Target, a DUF465 domain-containing protein from Enterococcus: MNKEIEQRIAELREKYKELPPEKKAEWEHHIKKRNFLNYKKIELIKSELLRLEARRAQLELCDREKELGLIEKKITCKKEKLLRYLGKQLNQ

Starting binder, a nanobody (VHH): QVQLQESGGGLVQAGGSLRLSCAASGRTVSDYDFGWYRQAPGKERELVATIETIDIEMYADSVRGRFTIARDNAKNTVYLQMNSLNPEDTAVYYCNAYPNSRYEPPGSRYWGQGTQVTVSS

Here is the predicted structure of the unmutated complex.
Amino acid sequence: MNKEIEQRIAELREKYKELPPEKKAEWEHHIKKRNFLNYKKIELIKSELLRLEARRAQLELCDREKELGLIEKKITCKKEKLLRYLGKQLNQ
Amino acid sequence: QVQLQESGGGLVQAGGSLRLSCAASGRTVSDYDFGWYRQAPGKERELVATIETIDIEMYADSVRGRFTIARDNAKNTVYLQMNSLNPEDTAVYYCNAYPNSRYEPPGSRYWGQGTQVTVSS
């Protein structure tokens, strides 16, 4: 299950990897300008992802293997959700 | 396997700027998601900024608007530009990498040795 989600993240990353930096910046500006509610949703996902990554680092330092596994799954799912939101908005 | 080496730390007066570098070797930076963390004496290591897939940037509230994270694939380096520094930014800064490539085992993670930043009033 983790391998499948990680594979989907890699596929999404490969799809968007070649975009120039100005195109990536255009994504956020375009979303904010045209659809403020979706921009707010994306910002909330980013905030939640940042919190999860900070917790992962703390669990890593405390050698909490079981909790690391759960946190990694949550982070991977949030990254996939973020990429799908960004990709969906660009196709509009 | 990737090895990370931070540099660019030092002593700076309040209001000043520094740019930290996290040079990667062994693998390309495009294969990793990166974060900058900092740790002041007697405090826990805290997340400062991350740069994720397709260069999505995220920042802790305490540094938003003052710090900028960037990736330079040509130099195989990740940067943290720190502006408007204040004494509360004093800490050892660490670079951290997590693989985002199928060529590395899941859960692998790498830390640099850290670079000291001291902001005097």
């Amino acid at each position: 299950m983790n391998k499948e989600i990680e594979q989907r993240i890699a596929e999404l990353r490969e799809k968007y990897k070649e975009l120039p930096p100005e195109k990536k910046a255009e994504w956020e500006h375009h979303i904010k300008k045209r659809n403020f509610l979706n921009y707010k949703k994306i910002e909330l996902i980013k905030s939640e992802l940042l919190r999860l990554e900070a917790r992962r680092a703390q669990l890593e330092l405390c050698d909490r293997e079981k909790e690391l596994g759960l946190i990694e799954k949550k982070i991977t799912c949030k990254k996939e959700k973020l990429l799908r939101y960004l990709g969906k908005q660009l196709n509009q | 396997q990737v090895q990370l080496q931070e540099s660019g730390g030092g002593l700076v007066q309040a209001g000043g700027s520094l740019r930290l570098s996290c040079a990667a070797s062994g693998r390309t930076v495009s294969d990793y998601d990166f974060g900058w963390y900092r740790q002041a004496p007697g405090k826990e290591r805290e997340l400062v900024a991350t740069i994720e897939t397709i260069d999505i940037e995220m920042y802790a509230d305490s540094v938003r608007g003052r710090f900028t994270i960037a990736r330079d694939n040509a130099k195989n380096t990740v940067y943290l530009q720190m502006n408007s520094l204040n004494p509360e930014d004093t800490a050892v800064y660490y670079c951290n990498a997590y693989p985002n490539s199928r060529y590395e085992p899941p859960g692998s993670r790498y830390w640099g040795q850290g670079t000291q930043v001291t902001v005097s009033s």

The starting nanobody lies against a helical surface of the target. Its framework residues Tyr37 and Leu47 cover the target's Leu50, Glu53, Ala54 and Ala57, while CDR2 reaches from the target's Arg13 and Lys24 to Lys46 and Leu83. Binder Asp33 and Glu52 pair with the target's Lys79, and binder Arg109 with its Glu60. Numbering runs sequentially along each chain, without an antibody scheme.

Every structure and binding verdict here is computed, and none is measured. Each candidate is built on the best design so far, the incumbent, and compared with it.

## Candidate 1: T53G

Binder Thr53, in CDR2, rests against the target's Arg13 and Leu83. T53G is predicted to be favorable for binding and becomes the incumbent.

The glycine makes no lasting contact, and the nanobody settles differently. Its Thr50 meets the target's Leu50, its Glu57 forms a backbone hydrogen bond with Lys46, and its Arg64 pairs with Glu43. Binder Asp33 lets go of Lys79, and Tyr37 leaves Glu53 and Ala57. Removing the side chain probably frees the loop to allow this new seating.

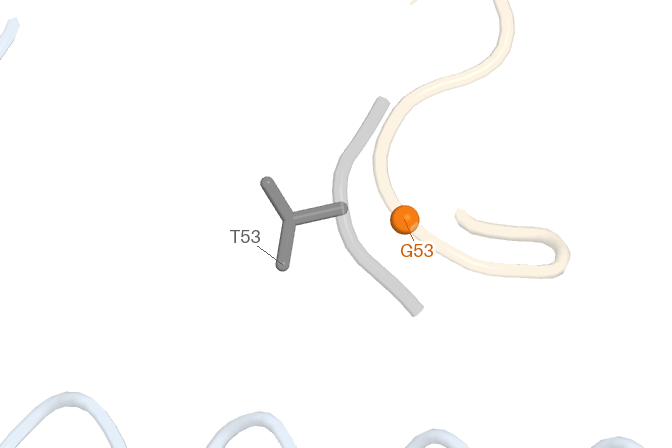
T53G, with the old binder overlaid on the new pose, the old side chain gray, the new residue orange, and no target residue (blue in these close-ups) near enough to draw. Throughout, dashed lines are the polar contacts of just the one model drawn; the discussion ignores those that don't recur across predictions.

## Candidate 2: M58L

Met58 in CDR2 lies across the target's Lys46, Leu49 and Leu50. Honestly, the M58L mutant looks like a big step backward in the prediction.

The model cannot place it reliably. Branched leucine may adapt less easily than flexible methionine, but no contacts are available to explain so large a drop.

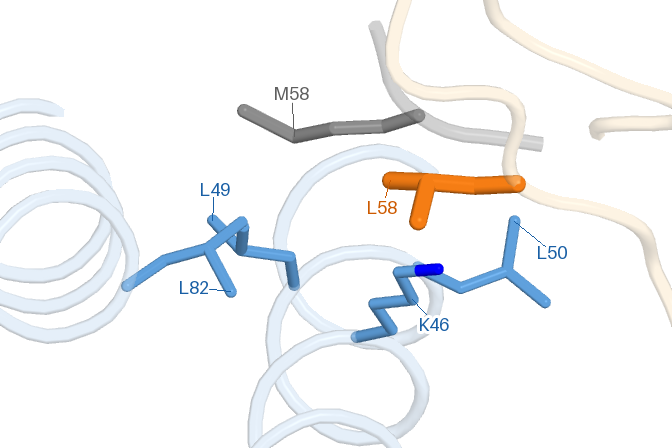
M58L beside target Lys46, Leu49, Leu50 and Leu82.

## Candidate 3: R102P

Arg102 in CDR3 touches and hydrogen-bonds to the target's Thr76, close to the like-charged Lys79. From what the model says, R102P likely diminishes binding sharply.

No dependable complex emerges. Proline removes the hydrogen-bonding side chain and constrains the backbone, and either could outweigh relief from the charge repulsion.

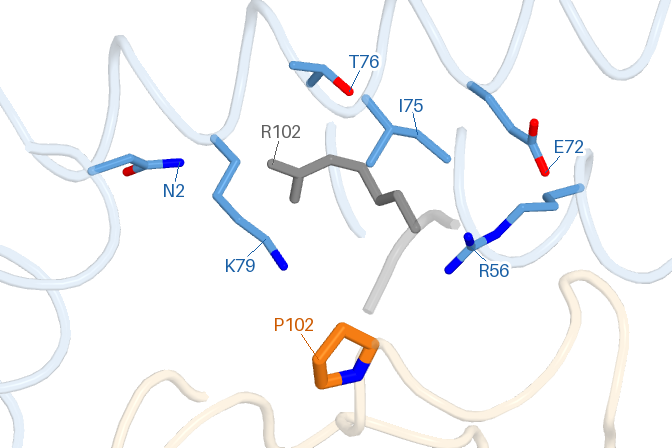
R102P overlaid on the earlier pose, near target Glu72, Thr76 and Lys79.

## Candidate 4: R109Y

The binder is changed by R109Y. The original CDR3 arginine forms salt bridges with the target's Glu53 and Glu60 and lies against Ala57, despite the nearby positive Arg56. What follows for predicted binding is severe impairment.

The docking becomes uncertain. Tyrosine offers bulk but no charge, so the lost pairing with the glutamates is the likely cause.

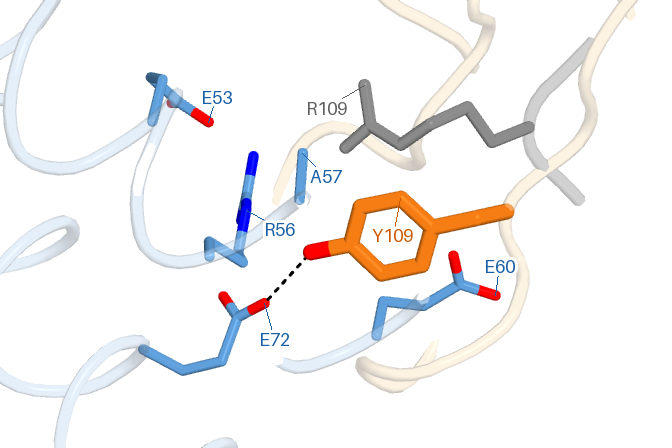
R109Y among target Glu53, Arg56, Ala57 and Glu60.

## Candidate 5: R109H

This swap puts histidine in place of the same arginine, which bridges the target's Glu53 and Glu60. The R109H form is predicted to grip the target far less tightly.

Histidine hydrogen-bonds to the target's Arg56 and Glu72 and touches Arg56 and Glu60. The nanobody moves, regaining the starting contacts of Asp33 and Tyr37 and losing those won through Thr50, Glu57 and Arg64. Both replacements suggest that this position needs a long, positively charged side chain.

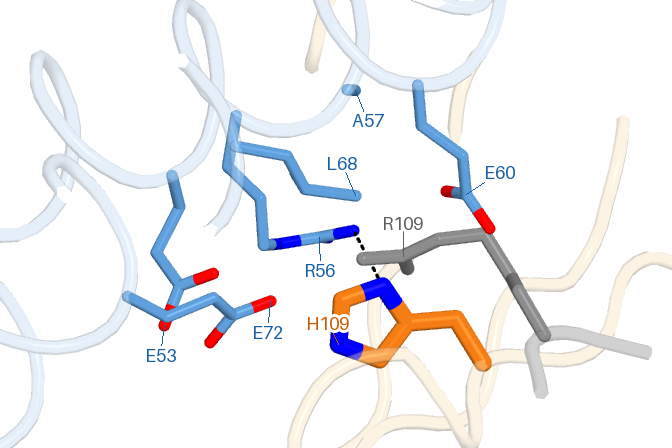
R109H with target Glu53, Arg56, Glu60 and Glu72.

## Candidate 6: I54W

Ile54 in CDR2 only grazes the target's Ala10. I54W is computed to be unfavorable for binding.

Tryptophan finds the target's Tyr16, Leu19 and Leu83, but the whole binder repositions. Its Asp33 returns to Lys79, Tyr37 returns to Ala57 and Glu44 bonds to Gln58, while the Thr50, Glu57 and Arg64 contacts disappear. A good hydrophobic contact locally seems to pull the nanobody out of a better overall arrangement.

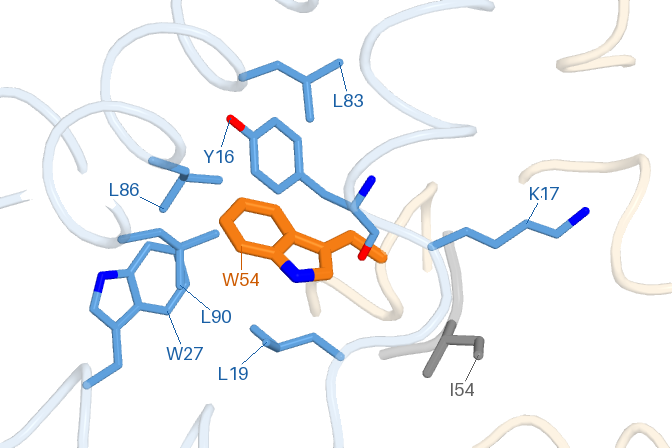
I54W, with the old binder overlaid on the new pose, near target Tyr16, Leu19 and Leu83.

## Candidate 7: I54T

The same isoleucine, with its marginal touch on the target's Ala10, becomes threonine. Honestly, the modelled I54T mutant looks like an improvement, and it takes over as incumbent.

Threonine holds no persistent contact, so contacts do not explain the gain. A small polar residue may suit an exposed position and offer less pull toward the hydrophobic patch that tryptophan found.

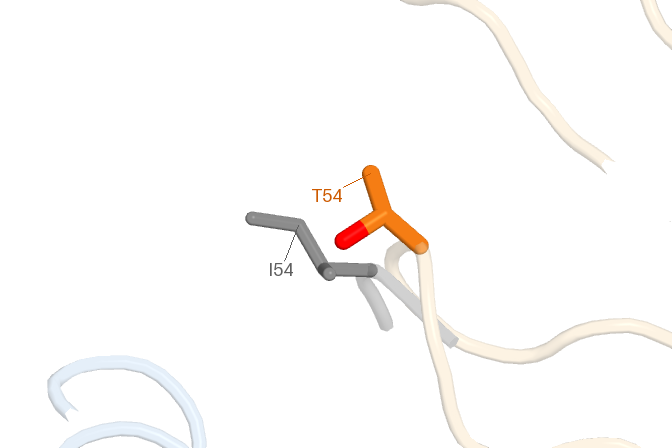
I54T, with the old binder overlaid on the new pose and no target residue in range.

## Candidate 8: P106R

Pro106 in CDR3 has no regular partner on the target in the incumbent. From what the model says, P106R likely has no effect on binding, and proline stays.

Arginine finds no partner either, which suggests that the position lies outside the working interface.

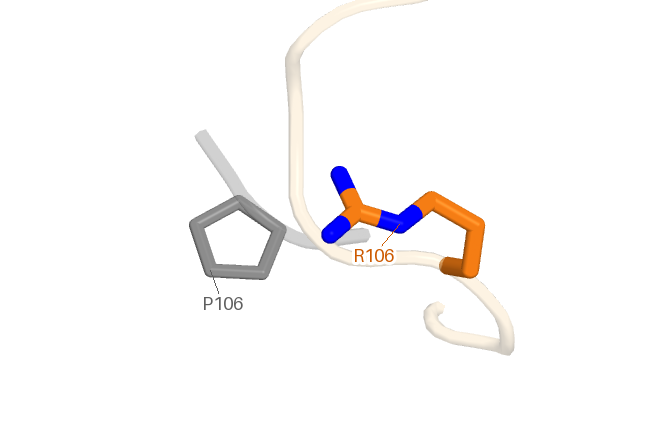
P106R, with the old binder overlaid on the new pose and no target residue nearby.

## Candidate 9: M58L

The binder is changed by M58L, this time with Thr54 present and Met58 touching the target's Lys46 and Leu49. What follows in the model is impaired binding.

Leucine keeps both contacts and adds Leu50. However, binder Glu57 loses its backbone bond to Lys46, and Arg109 its salt bridge to Glu53. Leucine appears to cover the patch at some cost to the surrounding fit.

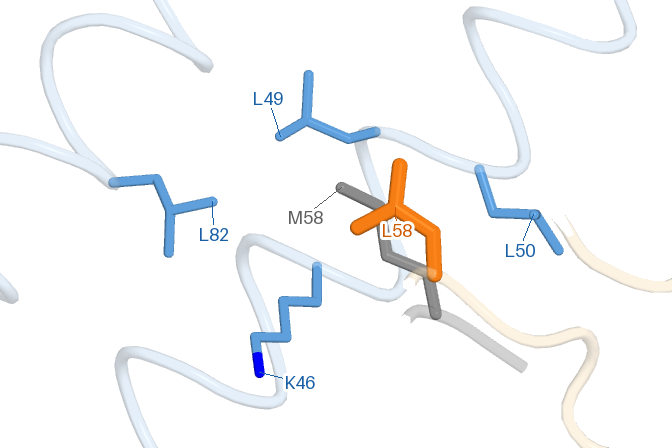
M58L against target Lys46, Leu49 and Leu50.

## Candidate 10: E57Y, Y59F, N100M, Y103F

In CDR2, Glu57 makes the backbone bond to the target's Lys46 and Tyr59 brushes Leu50. Asn100 and Tyr103 in CDR3 have no stable contacts. The form with all four swaps is expected to grip the target much less tightly.

Its placement is unreliable. The set makes both loops more hydrophobic, but no single swap can be blamed.

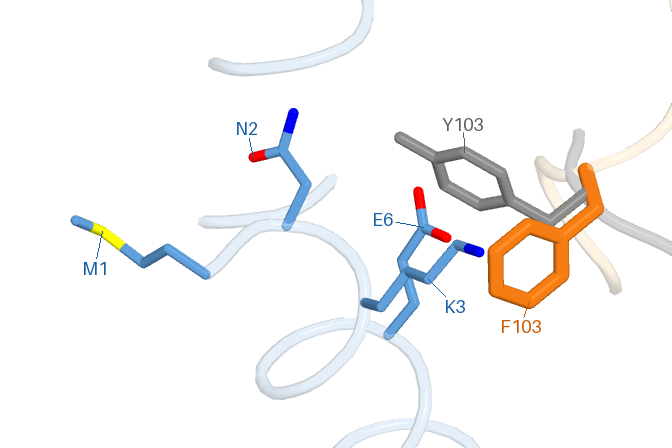
Y103F near target Met1, Asn2, Lys3 and Glu6.

## Candidate 11: I56P, E57L, Y59K, Y98R

Binder Ile56 skims the target's Leu82 and Leu83, Glu57 bonds to Lys46, Tyr59 skims Leu50, and Tyr98 in CDR3 leans on Glu53. Together, these swaps are predicted to be strongly unfavorable for binding.

The model finds no convincing arrangement. Proline could distort CDR2, and the new arginine could be repelled by the target's Arg56, but the effects cannot be separated.

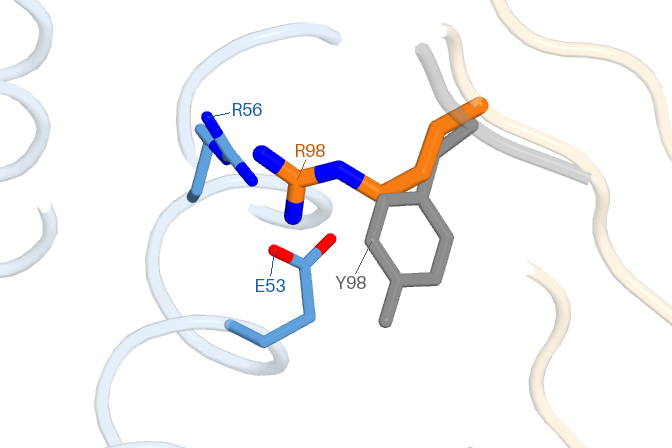
Y98R overlaid on the earlier pose, beside target Glu53 and Arg56.

## Candidate 12: D33Q, T50R, Y59N, S101K

Binder Thr50 sits against the target's Leu50, which Tyr59 touches lightly. Asp33 in CDR1 and Ser101 in CDR3 make no consistent contact. Honestly, this mutant looks like a major step backward in predicted binding.

No trustworthy pose results. Crowding Leu50 with arginine is one possible cause, and adding positive charge near the target's Lys79 is another.

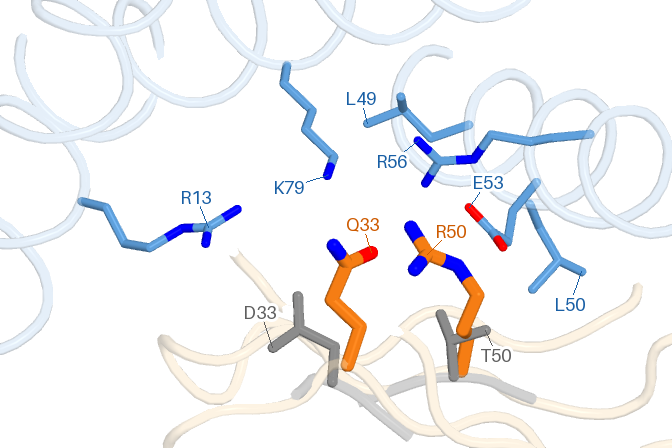
T50R and D33Q overlaid on the earlier pose, near target Leu50, Glu53, Arg56 and Lys79.

## Candidate 13: D33N, Y98K, R102L, Y103L

Binder Tyr98 contacts the target's Glu53, Arg102 now just reaches Glu72, and Asp33 and Tyr103 are unengaged. From what the model says, these swaps likely diminish binding greatly.

The complex is again poorly defined. Like candidate 11, this set trades the ring at binder position 98 for a positive charge, though neither isolates that change.

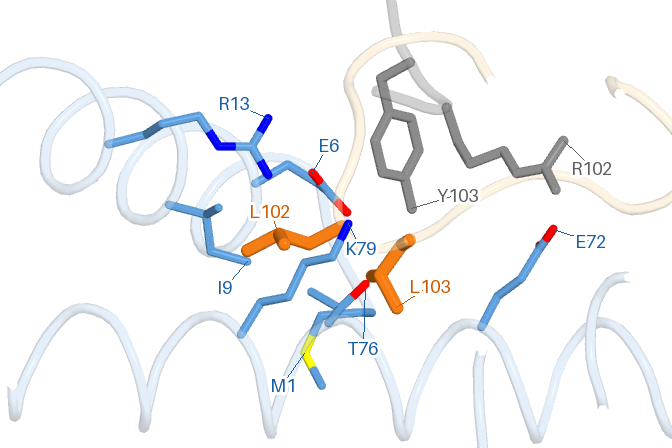
Y103L and R102L overlaid on the earlier pose, near target Glu6, Arg13, Glu72 and Thr76.

## Candidate 14: E52Q

The binder is changed by E52Q, which neutralizes the CDR2 glutamate paired with the target's Lys79. What follows for computed binding is heavy impairment.

Glutamine makes only glancing contact with the target's Glu53 and Lys79. The binder slides, restoring the starting contacts of Asp33 and Tyr37, while Glu57 loses Lys46 and both Tyr98 and Arg109 lose Glu53. Glutamine apparently gives up an anchor without supplying another.

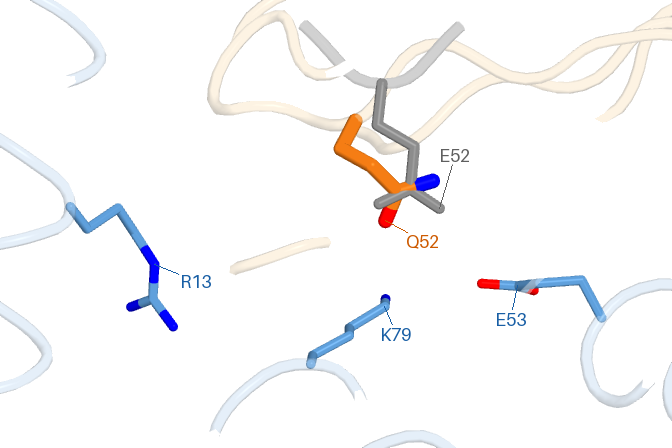
E52Q near target Arg13, Glu53 and Lys79.

## Candidate 15: E52Y, Y98F, S101N, Y103I

Binder Glu52 holds that salt bridge to the target's Lys79, Tyr98 lies against Glu53, and Ser101 and Tyr103 have no fixed partners. This form is predicted to grip the target more tightly, and all four swaps enter the incumbent.

Tyr52 hydrogen-bonds to the target's Glu53 and lays its ring against Glu53 and Lys79. Phe98 keeps the Glu53 contact, Asn101 brushes Lys79, and Ile103 stays clear. Arg109 loses its bridge to Glu53. A negative charge at binder position 52 is therefore dispensable here, plausibly because tyrosine provides the grip that glutamine lacked. The gain still belongs to the set as a whole.

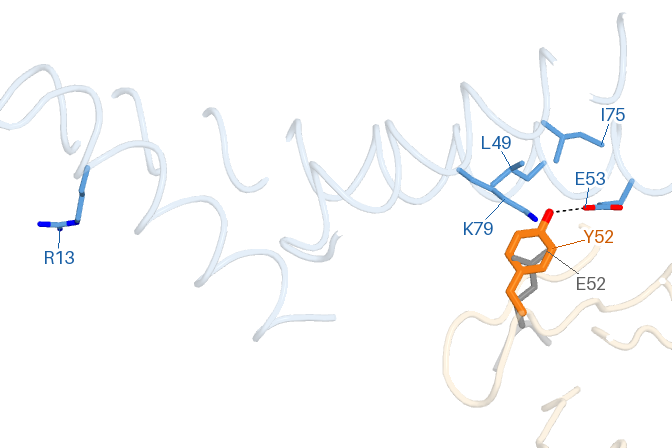
E52Y with target Leu49, Glu53, Ile75 and Lys79.

## Candidate 16: T50S

Binder Thr50, in CDR2, now touches the target's Leu50 only lightly. T50S is modelled as highly unfavorable for binding.

Serine hydrogen-bonds to the target's Glu53. Elsewhere, binder Asp33 pairs with Arg13, Tyr37 meets Ala57 and Asp55 meets Tyr16. These added contacts do not explain the decline, although threonine's methyl group may help seat the binder against Leu50.

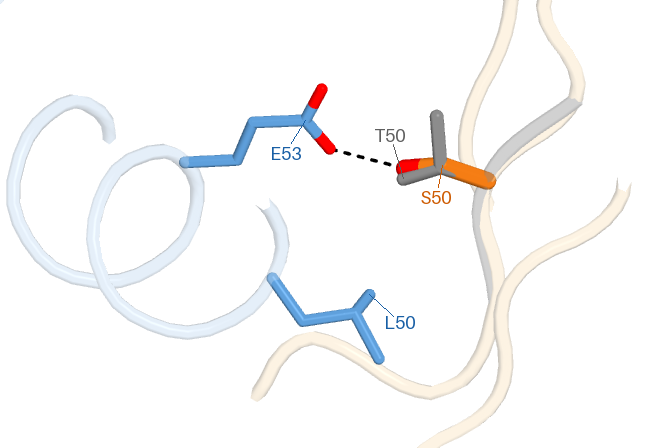
T50S, with the old binder overlaid on the new pose, beside target Leu50 and Glu53.

## Candidate 17: F98Q

Phe98 in CDR3 presses against the target's Glu53. Honestly, the F98Q mutant looks like a step backward in the model.

Glutamine hydrogen-bonds to the target's Glu53 and Arg56, but the nanobody changes position. Its Asp33 takes up Lys79, Glu44 bonds to Gln58, and Tyr37 replaces Arg109 against Ala57. A flat ring probably steadies this spot better than a flexible polar chain.

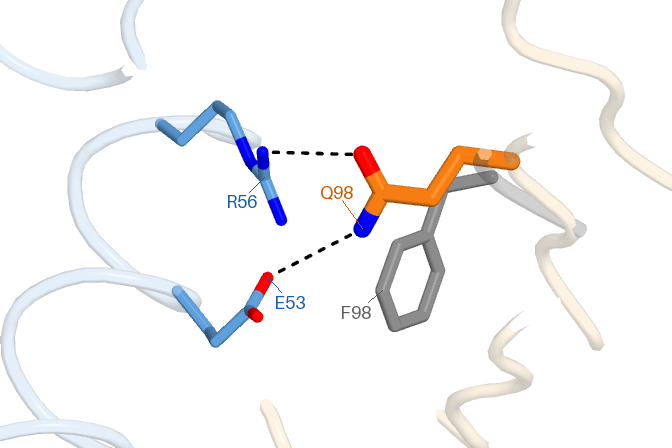
F98Q, with the old binder overlaid on the new pose, beside target Glu53 and Arg56.

## Candidate 18: M58L

In the current incumbent, Met58 covers the target's Lys46, Leu49 and Leu50. From what the model says, M58L likely leaves binding about the same, so methionine stays.

Leucine keeps all three contacts, though binder Glu57 again loses its backbone bond. The same swap has now been very costly, costly and neutral, which suggests that its effect depends on the rest of the interface.

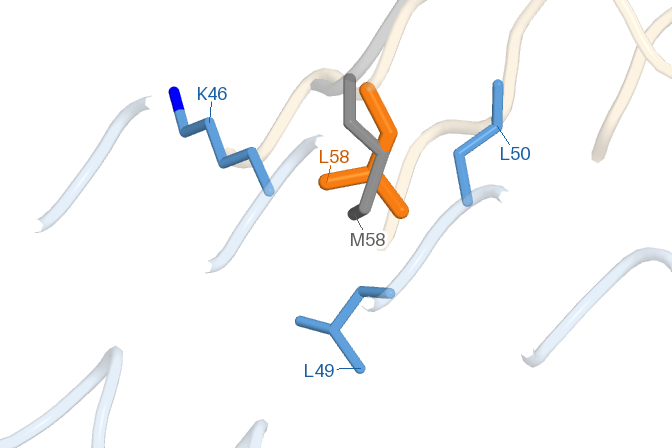
M58L with target Lys46, Leu49 and Leu50.

## Candidate 19: Y52P

The binder is changed by Y52P, replacing the tyrosine that bonds to the target's Glu53 and lies against Glu53 and Lys79. What follows for predicted binding is a steep loss.

The model no longer settles on a binding mode. Proline can supply neither tyrosine's reach nor glutamate's charge, and it may also bend CDR2.

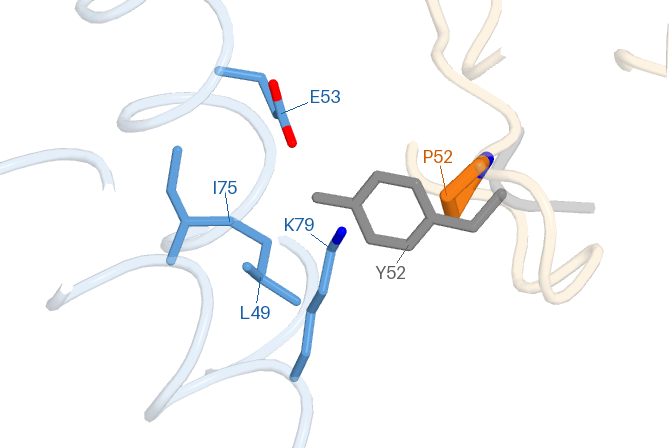
Y52P overlaid on the earlier pose, near target Leu49, Glu53, Ile75 and Lys79.

## The resulting design

The best design overall is candidate 15: QVQLQESGGGLVQAGGSLRLSCAASGRTVSDYDFGWYRQAPGKERELVATIYGTDIEMYADSVRGRFTIARDNAKNTVYLQMNSLNPEDTAVYYCNAFPNNRIEPPGSRYWGQGTQVTVSS

It carries E52Y, T53G, I54T, Y98F, S101N and Y103I. Its predicted binding is far better than that of the starting nanobody, although confidence in the modelled interface is only moderate.

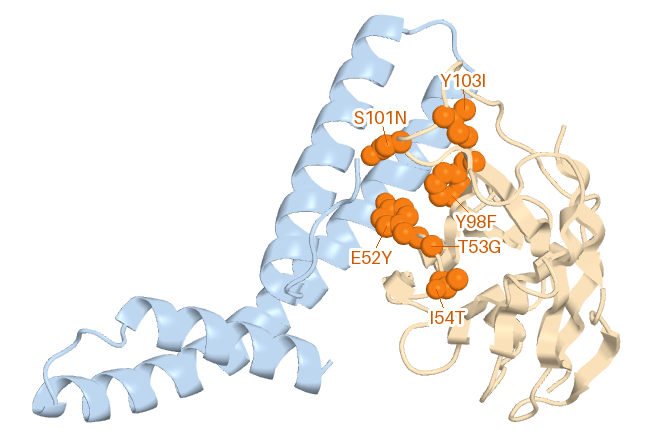
The whole final complex, with the target pale blue, the binder pale orange and side chains that differ from the start as orange spheres.

The predictions favor a binder that follows the target's helical face from Glu43 to Glu60 and reaches across to Lys79. The hydrophobic center, formed by the target's Leu49, Leu50 and Ala54, is covered by binder Leu47 and Met58, with Thr50 best left intact. The target's Glu53 suits aromatic neighbors: Phe98, and Tyr52, which adds a hydrogen bond and also engages Lys79. Positive residues hold the two ends, with binder Arg64 on Glu43 and Arg109 on Glu60, and a backbone bond links binder Glu57 to Lys46. Small residues are favored at binder positions 53 and 54.

The predictions argue against bulk at binder position 54, proline at 52 or 102, glutamine at 52 or 98, and a ring in place of Arg109. Extra contacts deserve suspicion when they come with a change of seating: every candidate that brings binder Tyr37 back onto the target's Ala57 is predicted to bind less well than its incumbent.